Fitting a small helical binder to a Tsukamurella endonuclease domain

A surface that mixes hydrocarbon with exposed backbone makes competing demands on a binder. Nonpolar groups gain from burial, while polar groups pay for it unless they find a hydrogen-bond partner. The target here, a PD(D/E)XK endonuclease domain-containing protein from Tsukamurella, poses this problem where its first helix lies among strands and loops. The binder is a 71-residue helical miniprotein. Every structure, gain, loss and unchanged result described below is a computational estimate, and none has been measured.

Target sequence: MLAASWFTLRGHEVSWPLEPCRYDLVVNTGVELIRVQVKTTISRSANSWKVYLSTSRQGRTTYEEDEIDQFFIIDGDLTCYRIPLAAVKGLSAVHLSAYGRFRVEGFGNPRRTNEPSDR

Starting binder sequence: QRRYLRLTGKNLVYHFAKDLFEFLKKHYGGISAEEAVEIFLNALRSAGIKDEKELKEMEKEFRKAVKEVEQ

Predicted starting complex, target first:
């Protein structure tokens, strides 16, 4: 739901289905409808946030173009990414350090560590 | 036909507070009201809301919502 607020603050109309389906949100930008799958991660691996892009644990599959248009991803630092499906199609997981070009304005993390010099 | 819910601007502050607390409770074991306010204000500024009077009014409504969500 944080993703819904992110889009609404930017002037978009946000809807989500009451019944189960392959996307979490429908975003109306005024010129298009975008089907958005929302993922969150606090998993660190290889000095990066790792996020799984597959569906539910039962029947775990990747997404297809007729199901979603993009992922909205929130990492453990509250950094947000908007990743088109085409950029990650066929991958069950990615490291967000490789996807910085898709980073958008996020929420910030109020629990950030001290300045790098504190060590 | 598939039924949909919609997020409206009238409910944005309450839903943001509720969703933020649920997210941070799940991932960080909770959050203080001051941390939540900081995140909310950063989200508003990043979305282009820069008028200080508007930010102050929205902060007031957010703090009220946070207090309700904490209990």
């Amino acid at each position: 739901m944080l993703a819904a607020s992110w889009f609404t603050l930017r002037g978009h109309e946000v809807s989500w289905p009451l019944e189960p389906c392959r996307y979490d949100l429908v975003v109306n930008t005024g010129v298009e409808l975008i089907r958005v799958q929302v993922k969150t991660t606090i998993s660190r691996s290889a000095n990066s946030w790792k996020v799984y892009l597959s569906t539910s644990r039962q029947g775990r599959t990747t997404y297809e173009e007729d199901e979603i248009d993009q992922f909205f991803i929130i990492d453990g630092d509250l950094t947000c990414y908007r990743i088109p499906l085409a950029a990650v199609k066929g991958l069950s997981a990615v490291h967000l350090s490789a996807y910085g070009r898709f980073r958008v304005e996020g929420f910030g993390n109020p629990r950030r560590t001290n300045e790098p010099s504190d060590r | 036909q598939r039924r949909y819910l919609r997020l409206t601007g009238k409910n944005l502050v309450y839903h943001f507070a509720k969703d933020l607390f649920e997210f941070l409770k799940k991932h960080y074991g909770g959050i203080s009201a001051e941390e939540a306010v900081e995140i909310f204000l950063n989200a508003l500024r990043s979305a282009g809301i820069k008028d200080e009077k508007e930010l102050k009014e929205m902060e007031k409504e957010f703090r009220k919502a946070v207090k309700e969500v904490e209990q």

At the start, the binder's N-terminal segment runs along target residues V14 to E19. Its second helix crosses the target's first helix and reaches L78, and its third helix faces L9, R10 and the loop from E105 to R111. Each variant is made from the best design so far and compared with it. All substitutions are in the binder.

The first variant combines I39V and E61V. I39, in the third helix, rests against target L78, F107 and P110, while E61, in the fourth, has no lasting contact. The pair is expected to hurt, and no reliable complex emerges. Valine may fill the space less well, though the loss of a charge elsewhere could also matter. The starting design stays.

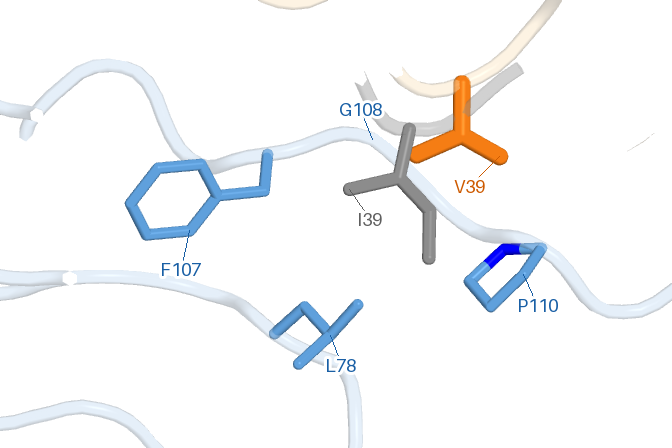
I39V is shown beside target L78, F107 and P110, with the old side chain gray, the new one orange and target residues blue. Only one of the repeated predictions is pictured each time, with dashes for its possible hydrogen bonds; the text follows the consensus of the predictions, so the two can differ.

R6I and E35Y replace two charged residues. R6, in the first helix, grazes target E13 to W16, and E35, in the third, forms a salt bridge with target R111. Little change is expected, and neither is kept. I6 touches target E13, and Y35 lies against P110. The salt bridge therefore seems dispensable here, perhaps because ring contact with proline compensates.

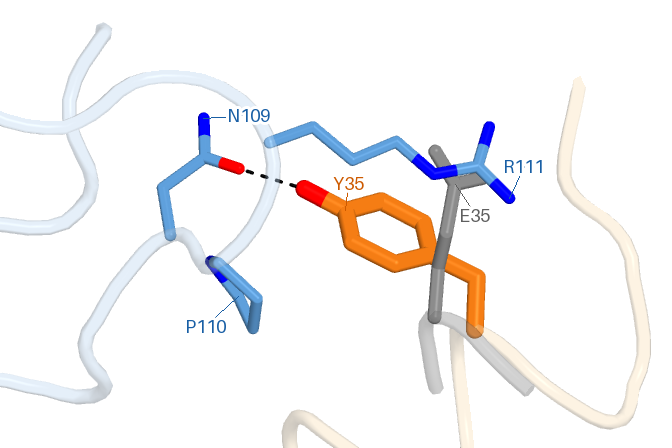
E35Y is shown with target N109, P110 and R111.

Next come R3H, L24Q and Y28E. R3 touches target L18, hydrogen-bonds to it backbone to backbone and pairs with E19. In the second helix, L24 touches target L78, and Y28 hydrogen-bonds to the backbone of G76. The predicted effect is neutral, so the set is left behind. H3 has no steady partner, Q24 and E28 only brush the target, and binder L5, L7 and L20 also lose contacts. The contacts do not explain why so much loss costs so little.

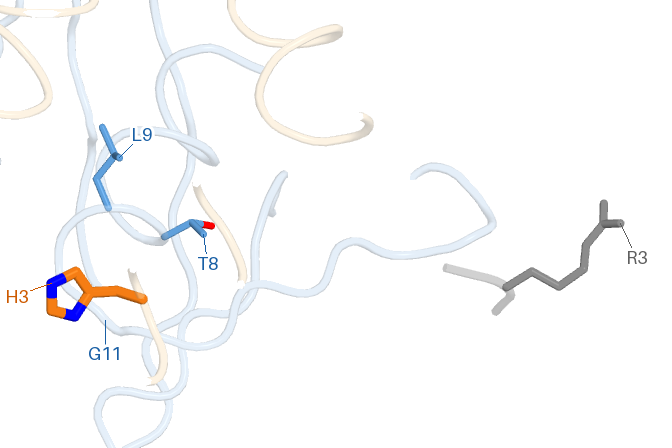
R3H is shown near target T8, L9 and G11, with the old binder laid onto the new pose.

Another variant carries L5I, R6K and E38Q. Binder L5 lies against target W16 and L18 and shares a backbone hydrogen bond with W16. R6 grazes the same stretch, and E38 grazes target P110. These are expected neither to help nor to hurt, and are not retained. I5 preserves the leucine's contacts, K6 forms a salt bridge with target E13, and Q38 loses touch. An exposed ion pair may gain little over interaction with water.

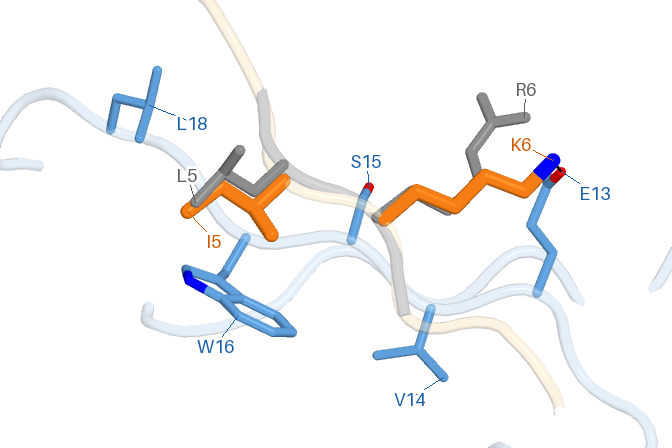
L5I and R6K are shown along target E13, V14, S15, W16 and L18.

L5I appears again with E35D and A47Q. Besides the leucine on target W16 and L18 and the glutamate paired with R111, this alters a third-helix alanine that touches L9 and R10. The combination is expected to hurt and is dropped, with its placement on the target uncertain. Since L5I was tolerated before, the shorter acid or the bulkier glutamine is the likelier cause.

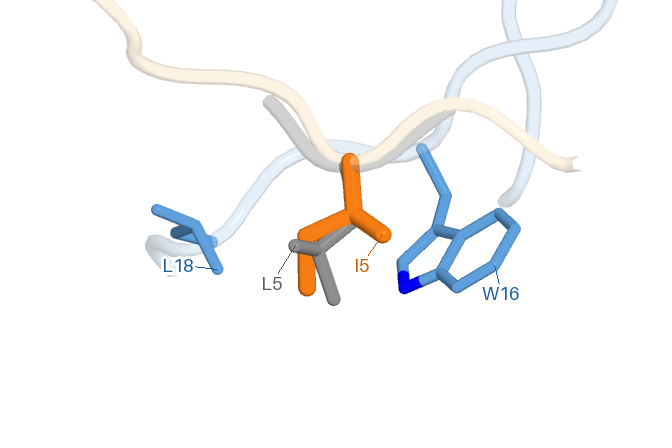
L5I is shown with target W16 and L18.

R3H is then joined by F23A and H27N. R3 engages target L18 and E19, while in the second helix F23 contacts target L2, T40 and L78, and H27 touches I42. This set, too, is expected to hurt and is discarded. No dependable binding mode is found. Cutting phenylalanine to a methyl group plausibly leaves a nonpolar gap, but its effect is not isolated.

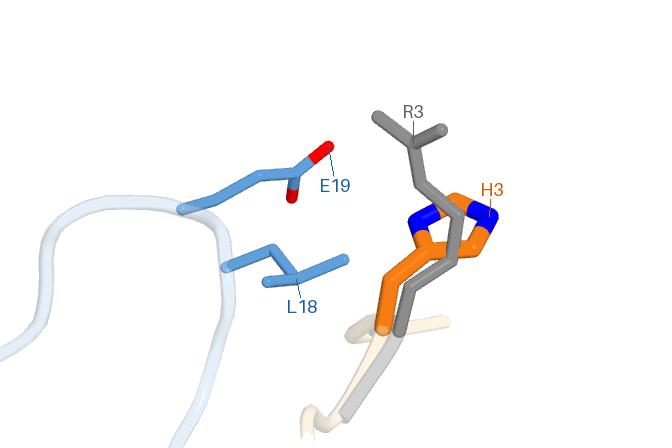
R3H is shown with target L18 and E19.

L7K and L44F alter two leucines. L7 touches target A4 and T8 and bonds to V14 through the backbone, and L44, in the third helix, touches target L9. The prediction is that they hurt, so both leucines stay. The complex is poorly defined, perhaps because lysine brings charge to a largely nonpolar contact or because phenylalanine needs more room.

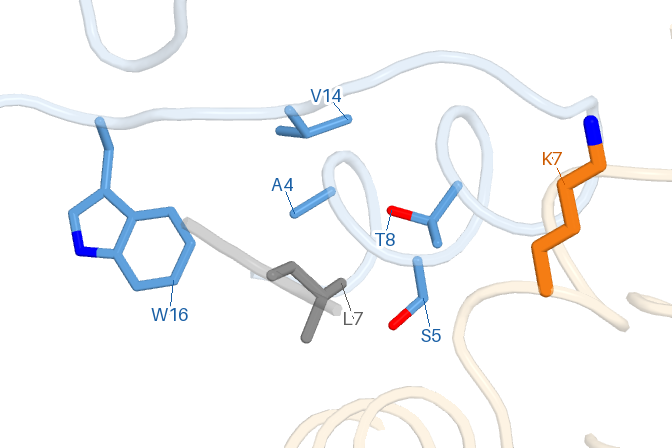
L7K is shown near target A4, T8 and V14, with the variant laid onto the earlier design's pose.

L7I, F16Y and E38M follow. L7 lies on target A4 and T8, F16 in the second helix sits among target L2, S5 and F107, and E38 skims P110. Together they are expected to hurt, and none is adopted. There is no trustworthy arrangement to inspect, but the added hydroxyl at position 16 could be buried without a partner.

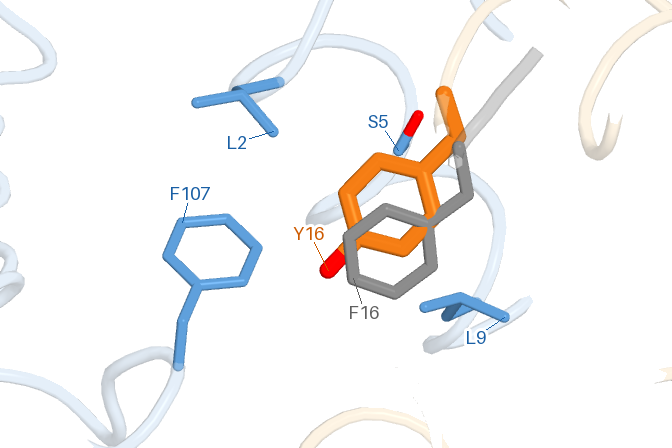
F16Y is shown among target L2, S5, L9 and F107.

Y4F, L12F and A43S each change a different helix. Y4 lies along target S15 to P17 and hydrogen-bonds to target Y23, L12 covers target S5, T8 and L9, and A43 touches F107. This combination is expected to help, and all three are carried forward. F12 covers the same residues as leucine, S43 lightly meets target L9 and F107, and F4 has no steady contact. Binder R3 and L5 lose contacts with target L18 and W16, respectively. A broader side chain on the target's helix may outweigh the loosened N-terminal segment, although credit cannot be assigned to one substitution.

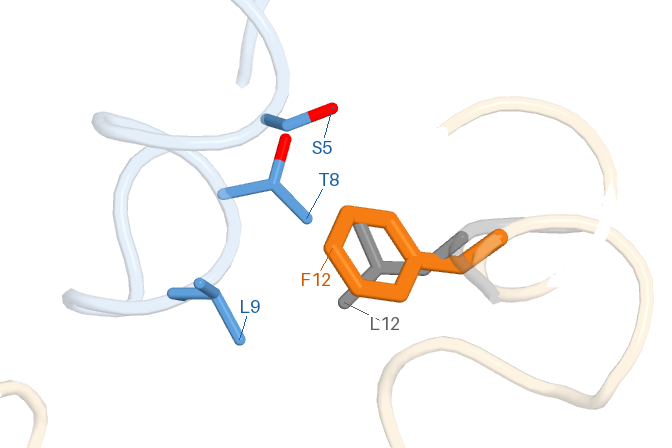
L12F is shown against target S5, T8 and L9.

From this new base come F12W, F23M and E38R. F12 covers target S5, T8 and L9, F23 now touches I74 as well as L2, T40 and L78, and E38 rests on P110. The changes are expected to hurt and are set aside, with no convincing complex obtained. Tryptophan may be too large, or the new arginine may be repelled by target R111.

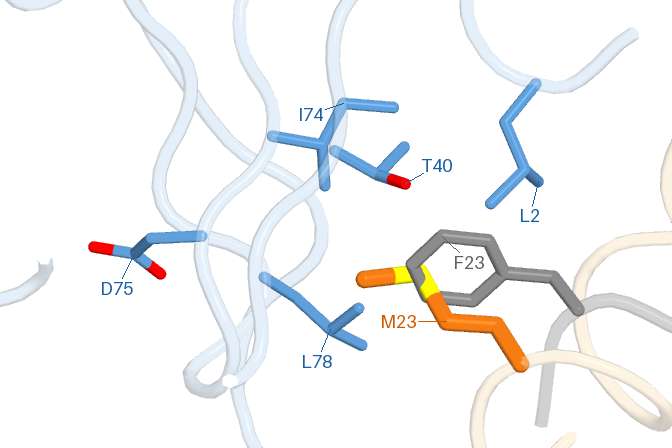
F23M is shown with target L2, T40, I74 and L78.

In F16I, L20I and E35N, the old residues are the ring among target L2, S5 and F107, a second-helix leucine on target L2, and the acid paired with R111. They are expected to hurt badly and are not kept. The binder's position becomes uncertain. Isoleucine branches close to the backbone, which may spoil the fit of this helix around target L2.

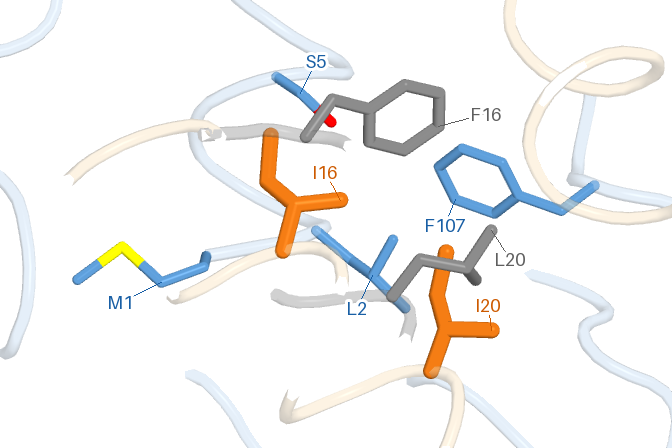
F16I and L20I are shown with target M1, L2, S5 and F107.

The next variant has F23L, Y28F and I39S. F23 spans target L2, T40, I74 and L78, Y28 bonds to the backbone of G76, and I39 touches L78, F107 and P110. The trio is expected to help and gives the best design so far. The binder shifts on the target. L23 keeps target L2 and L78, F28 moves onto N109, P110 and R111, and S39 hydrogen-bonds to the backbone of G108 while touching P110. Binder L24 gains target P110, and H27 gains G76 and L78, whereas E38 loses its contact with P110 and S46 its hydrogen bond to R10. The benefit probably comes from this joint rearrangement, in which serine supplies a hydrogen bond that the earlier valine could not.

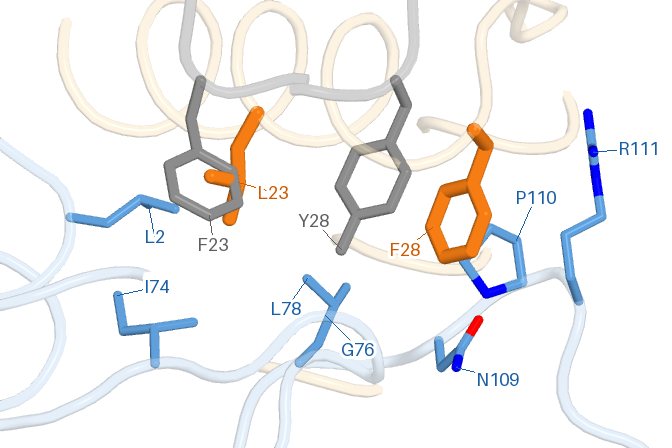
Y28F and F23L are shown with target L2, G76, L78 and N109 to R111.

L23I and F28D revisit the leucine on target L2 and L78 and the ring on N109 to R111. A large loss is predicted, so both are rejected. No credible docking remains. Aspartate cannot cover proline as a ring does, and isoleucine may fit poorly. The earlier tolerance of glutamate at 28 came before the shift, when that position faced target G76.

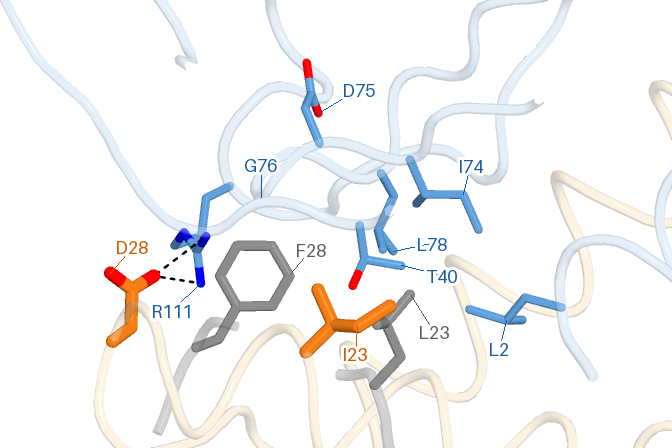
L23I and F28D are shown with target L2, G76, L78 and R111.

F4Q and E35D replace a ring that now touches target L9 and the glutamate paired with R111. The two are expected to hurt, and the design stays as it is. Q4 only skims target G11, and D35 touches P110 without the salt bridge. The backbone hydrogen bond to target R111 passes from binder G30 to F28, and S39 loses contact with P110. Less cover on target L9 and a disturbed fit along the loop may both contribute.

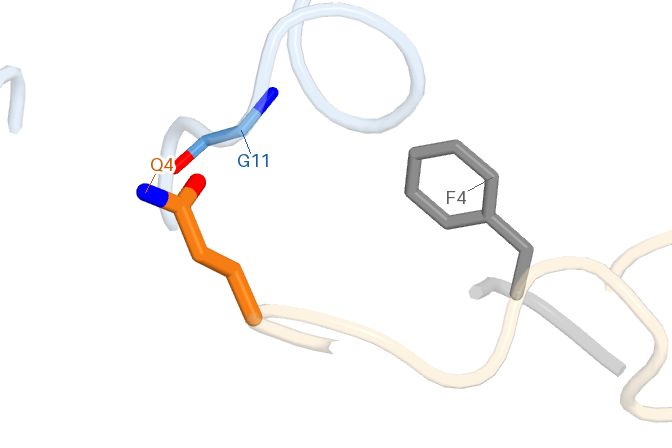
F4Q is shown near target G11, with the old binder laid onto the new pose.

H27N is next paired with S46L. H27 touches target I42, G76 and L78, and S46, in the third helix, only brushes R10, E105 and G106. These substitutions are expected to help, and both are carried forward. N27 hydrogen-bonds to the backbone of target G76. L46 lies against target E105 and F107, and its own backbone bonds to R10. Each plausibly suits its setting, with an amide beside exposed backbone and hydrocarbon beside a ring. H27N earlier belonged to an unfavorable set, but with different companions and before the shift.

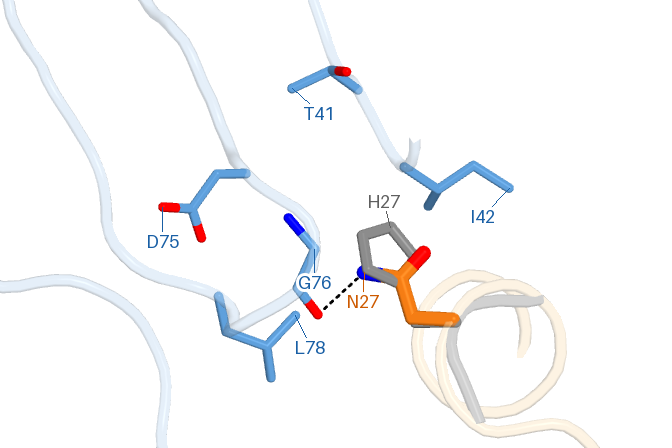
H27N is shown with target I42, G76 and L78.

L44F and L46N then change the leucine on target L9 and the one on E105 and F107. They are expected to hurt substantially, and both leucines remain. F44 still touches target L9. N46 keeps the backbone bond to target R10 and adds a hydrogen bond to the backbone of G106, but gives up E105 and F107. The new bond may not repay the lost nonpolar contact, though L44F, now present in two unfavorable variants, could share the blame.

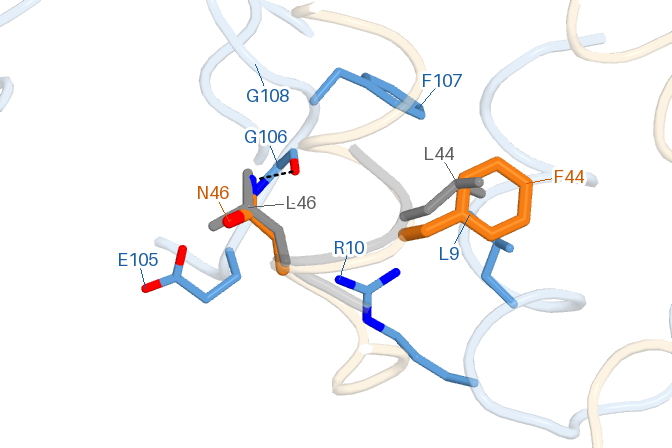
L46N and L44F are shown with target L9, R10 and E105 to G108.

A further variant combines L20Y, S39H and N42H. L20 touches target L2, S39 bonds to the backbone of G108 and touches P110, and N42 grazes G108. The set is expected to hurt considerably and is not adopted. It yields no well-defined complex. All three side chains grow, so crowding is plausible, especially where serine approaches the target's backbone.

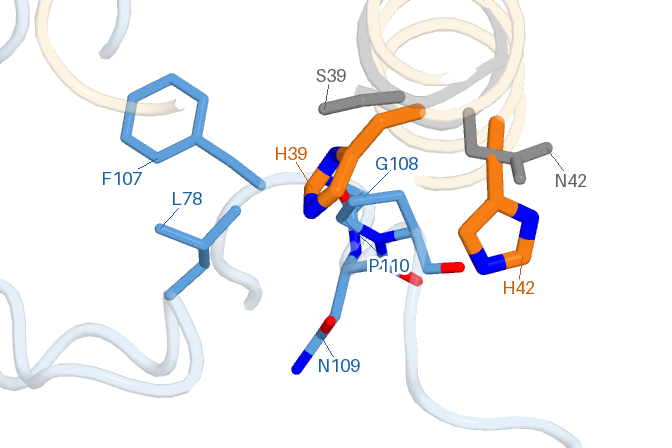
S39H and N42H are shown along target F107 to P110, with the variant laid onto the earlier design's pose.

I31M, E35R and L46I alter a loop residue resting on target P110, the partner of R111, and the leucine on E105 and F107. Here the prediction is a steep decline, and they are discarded. The binder finds no reliable placement. Charge reversal beside target R111 is a reasonable suspect, although either change of nonpolar shape could add to it.

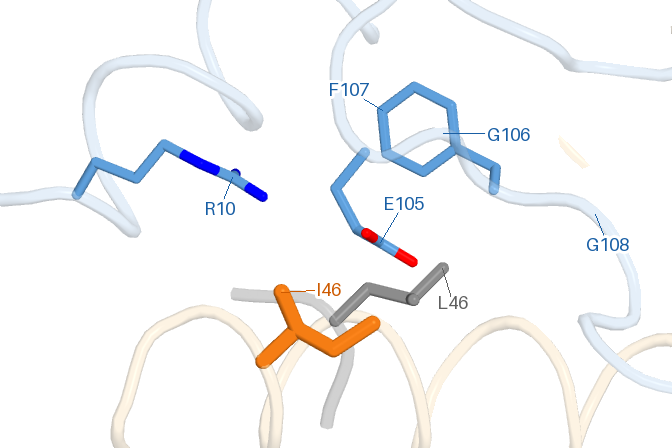
L46I is shown with target R10, E105 and F107.

I31T and A47M replace the isoleucine on target P110 and the alanine against L9. This pair is expected to hurt severely and is not kept. Again the complex is uncertain. Threonine offers proline less hydrocarbon, and methionine, like glutamine earlier, may be too large for position 47.

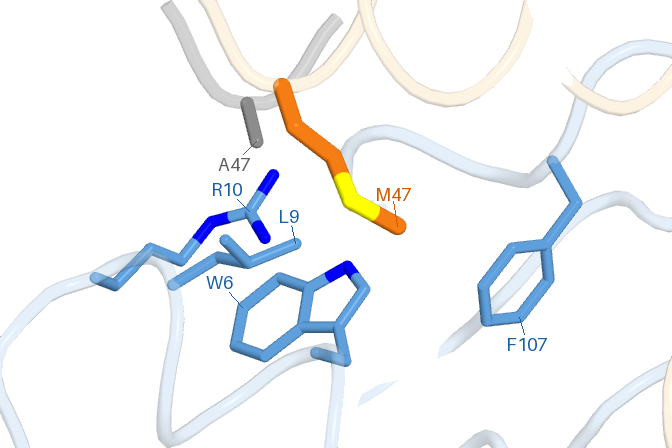
A47M is shown with target W6, L9, R10 and F107.

The best design overall carries Y4F, L12F, F23L, H27N, Y28F, I39S, A43S and S46L. It is predicted to be much better than the starting binder, with a confidently modelled interface.

Final binder sequence: QRRFLRLTGKNFVYHFAKDLFELLKKNFGGISAEEAVESFLNSLRLAGIKDEKELKEMEKEFRKAVKEVEQ

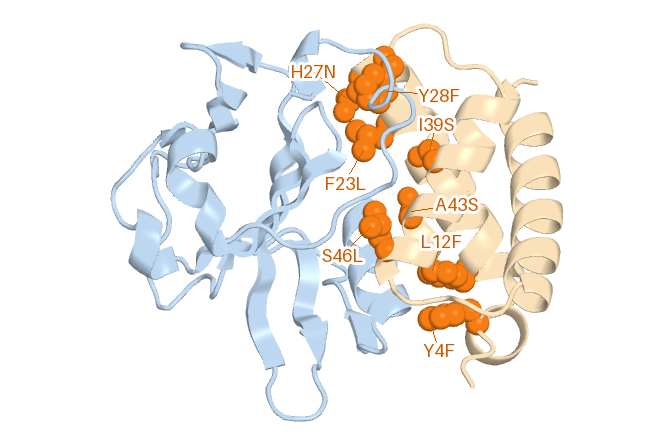
The final complex is shown with the target pale blue, the binder pale orange and side chains that differ from the start as orange spheres.

The predictions favor nonpolar cover on the target's first helix. Binder F12 and F16 lie across it, L20 and L23 meet target L2, and F4, L44 and A47 gather around L9. Along the target's loop, they favor phenylalanine at binder position 28 and isoleucine at 31 against P110, supported by L24, and leucine at 46 against F107. Where target backbone is exposed, compact polar side chains fit, with N27 bonding to G76 and S39 and S43 to G108. Binder E35 pairs with target R111, though a variant with tyrosine there was neutral before the shift. The original N-terminal contacts with target V14 to E19 are absent from the final model and appear dispensable.

Because substitutions came in groups, the warnings are also inferences. The predictions disfavor variants with larger side chains at binder positions 20, 39, 44 and 47, a ring larger than phenylalanine at 12, or a short acid or positive charge at 35. They also disfavor variants that put isoleucine at 16, 20, 23 or 46, or polar groups in place of the nonpolar contacts now at 4, 28, 31 and 46. This target appears to want closely fitted hydrocarbon on its leucines, phenylalanine and proline, with small hydrogen-bond donors placed at its loop glycines.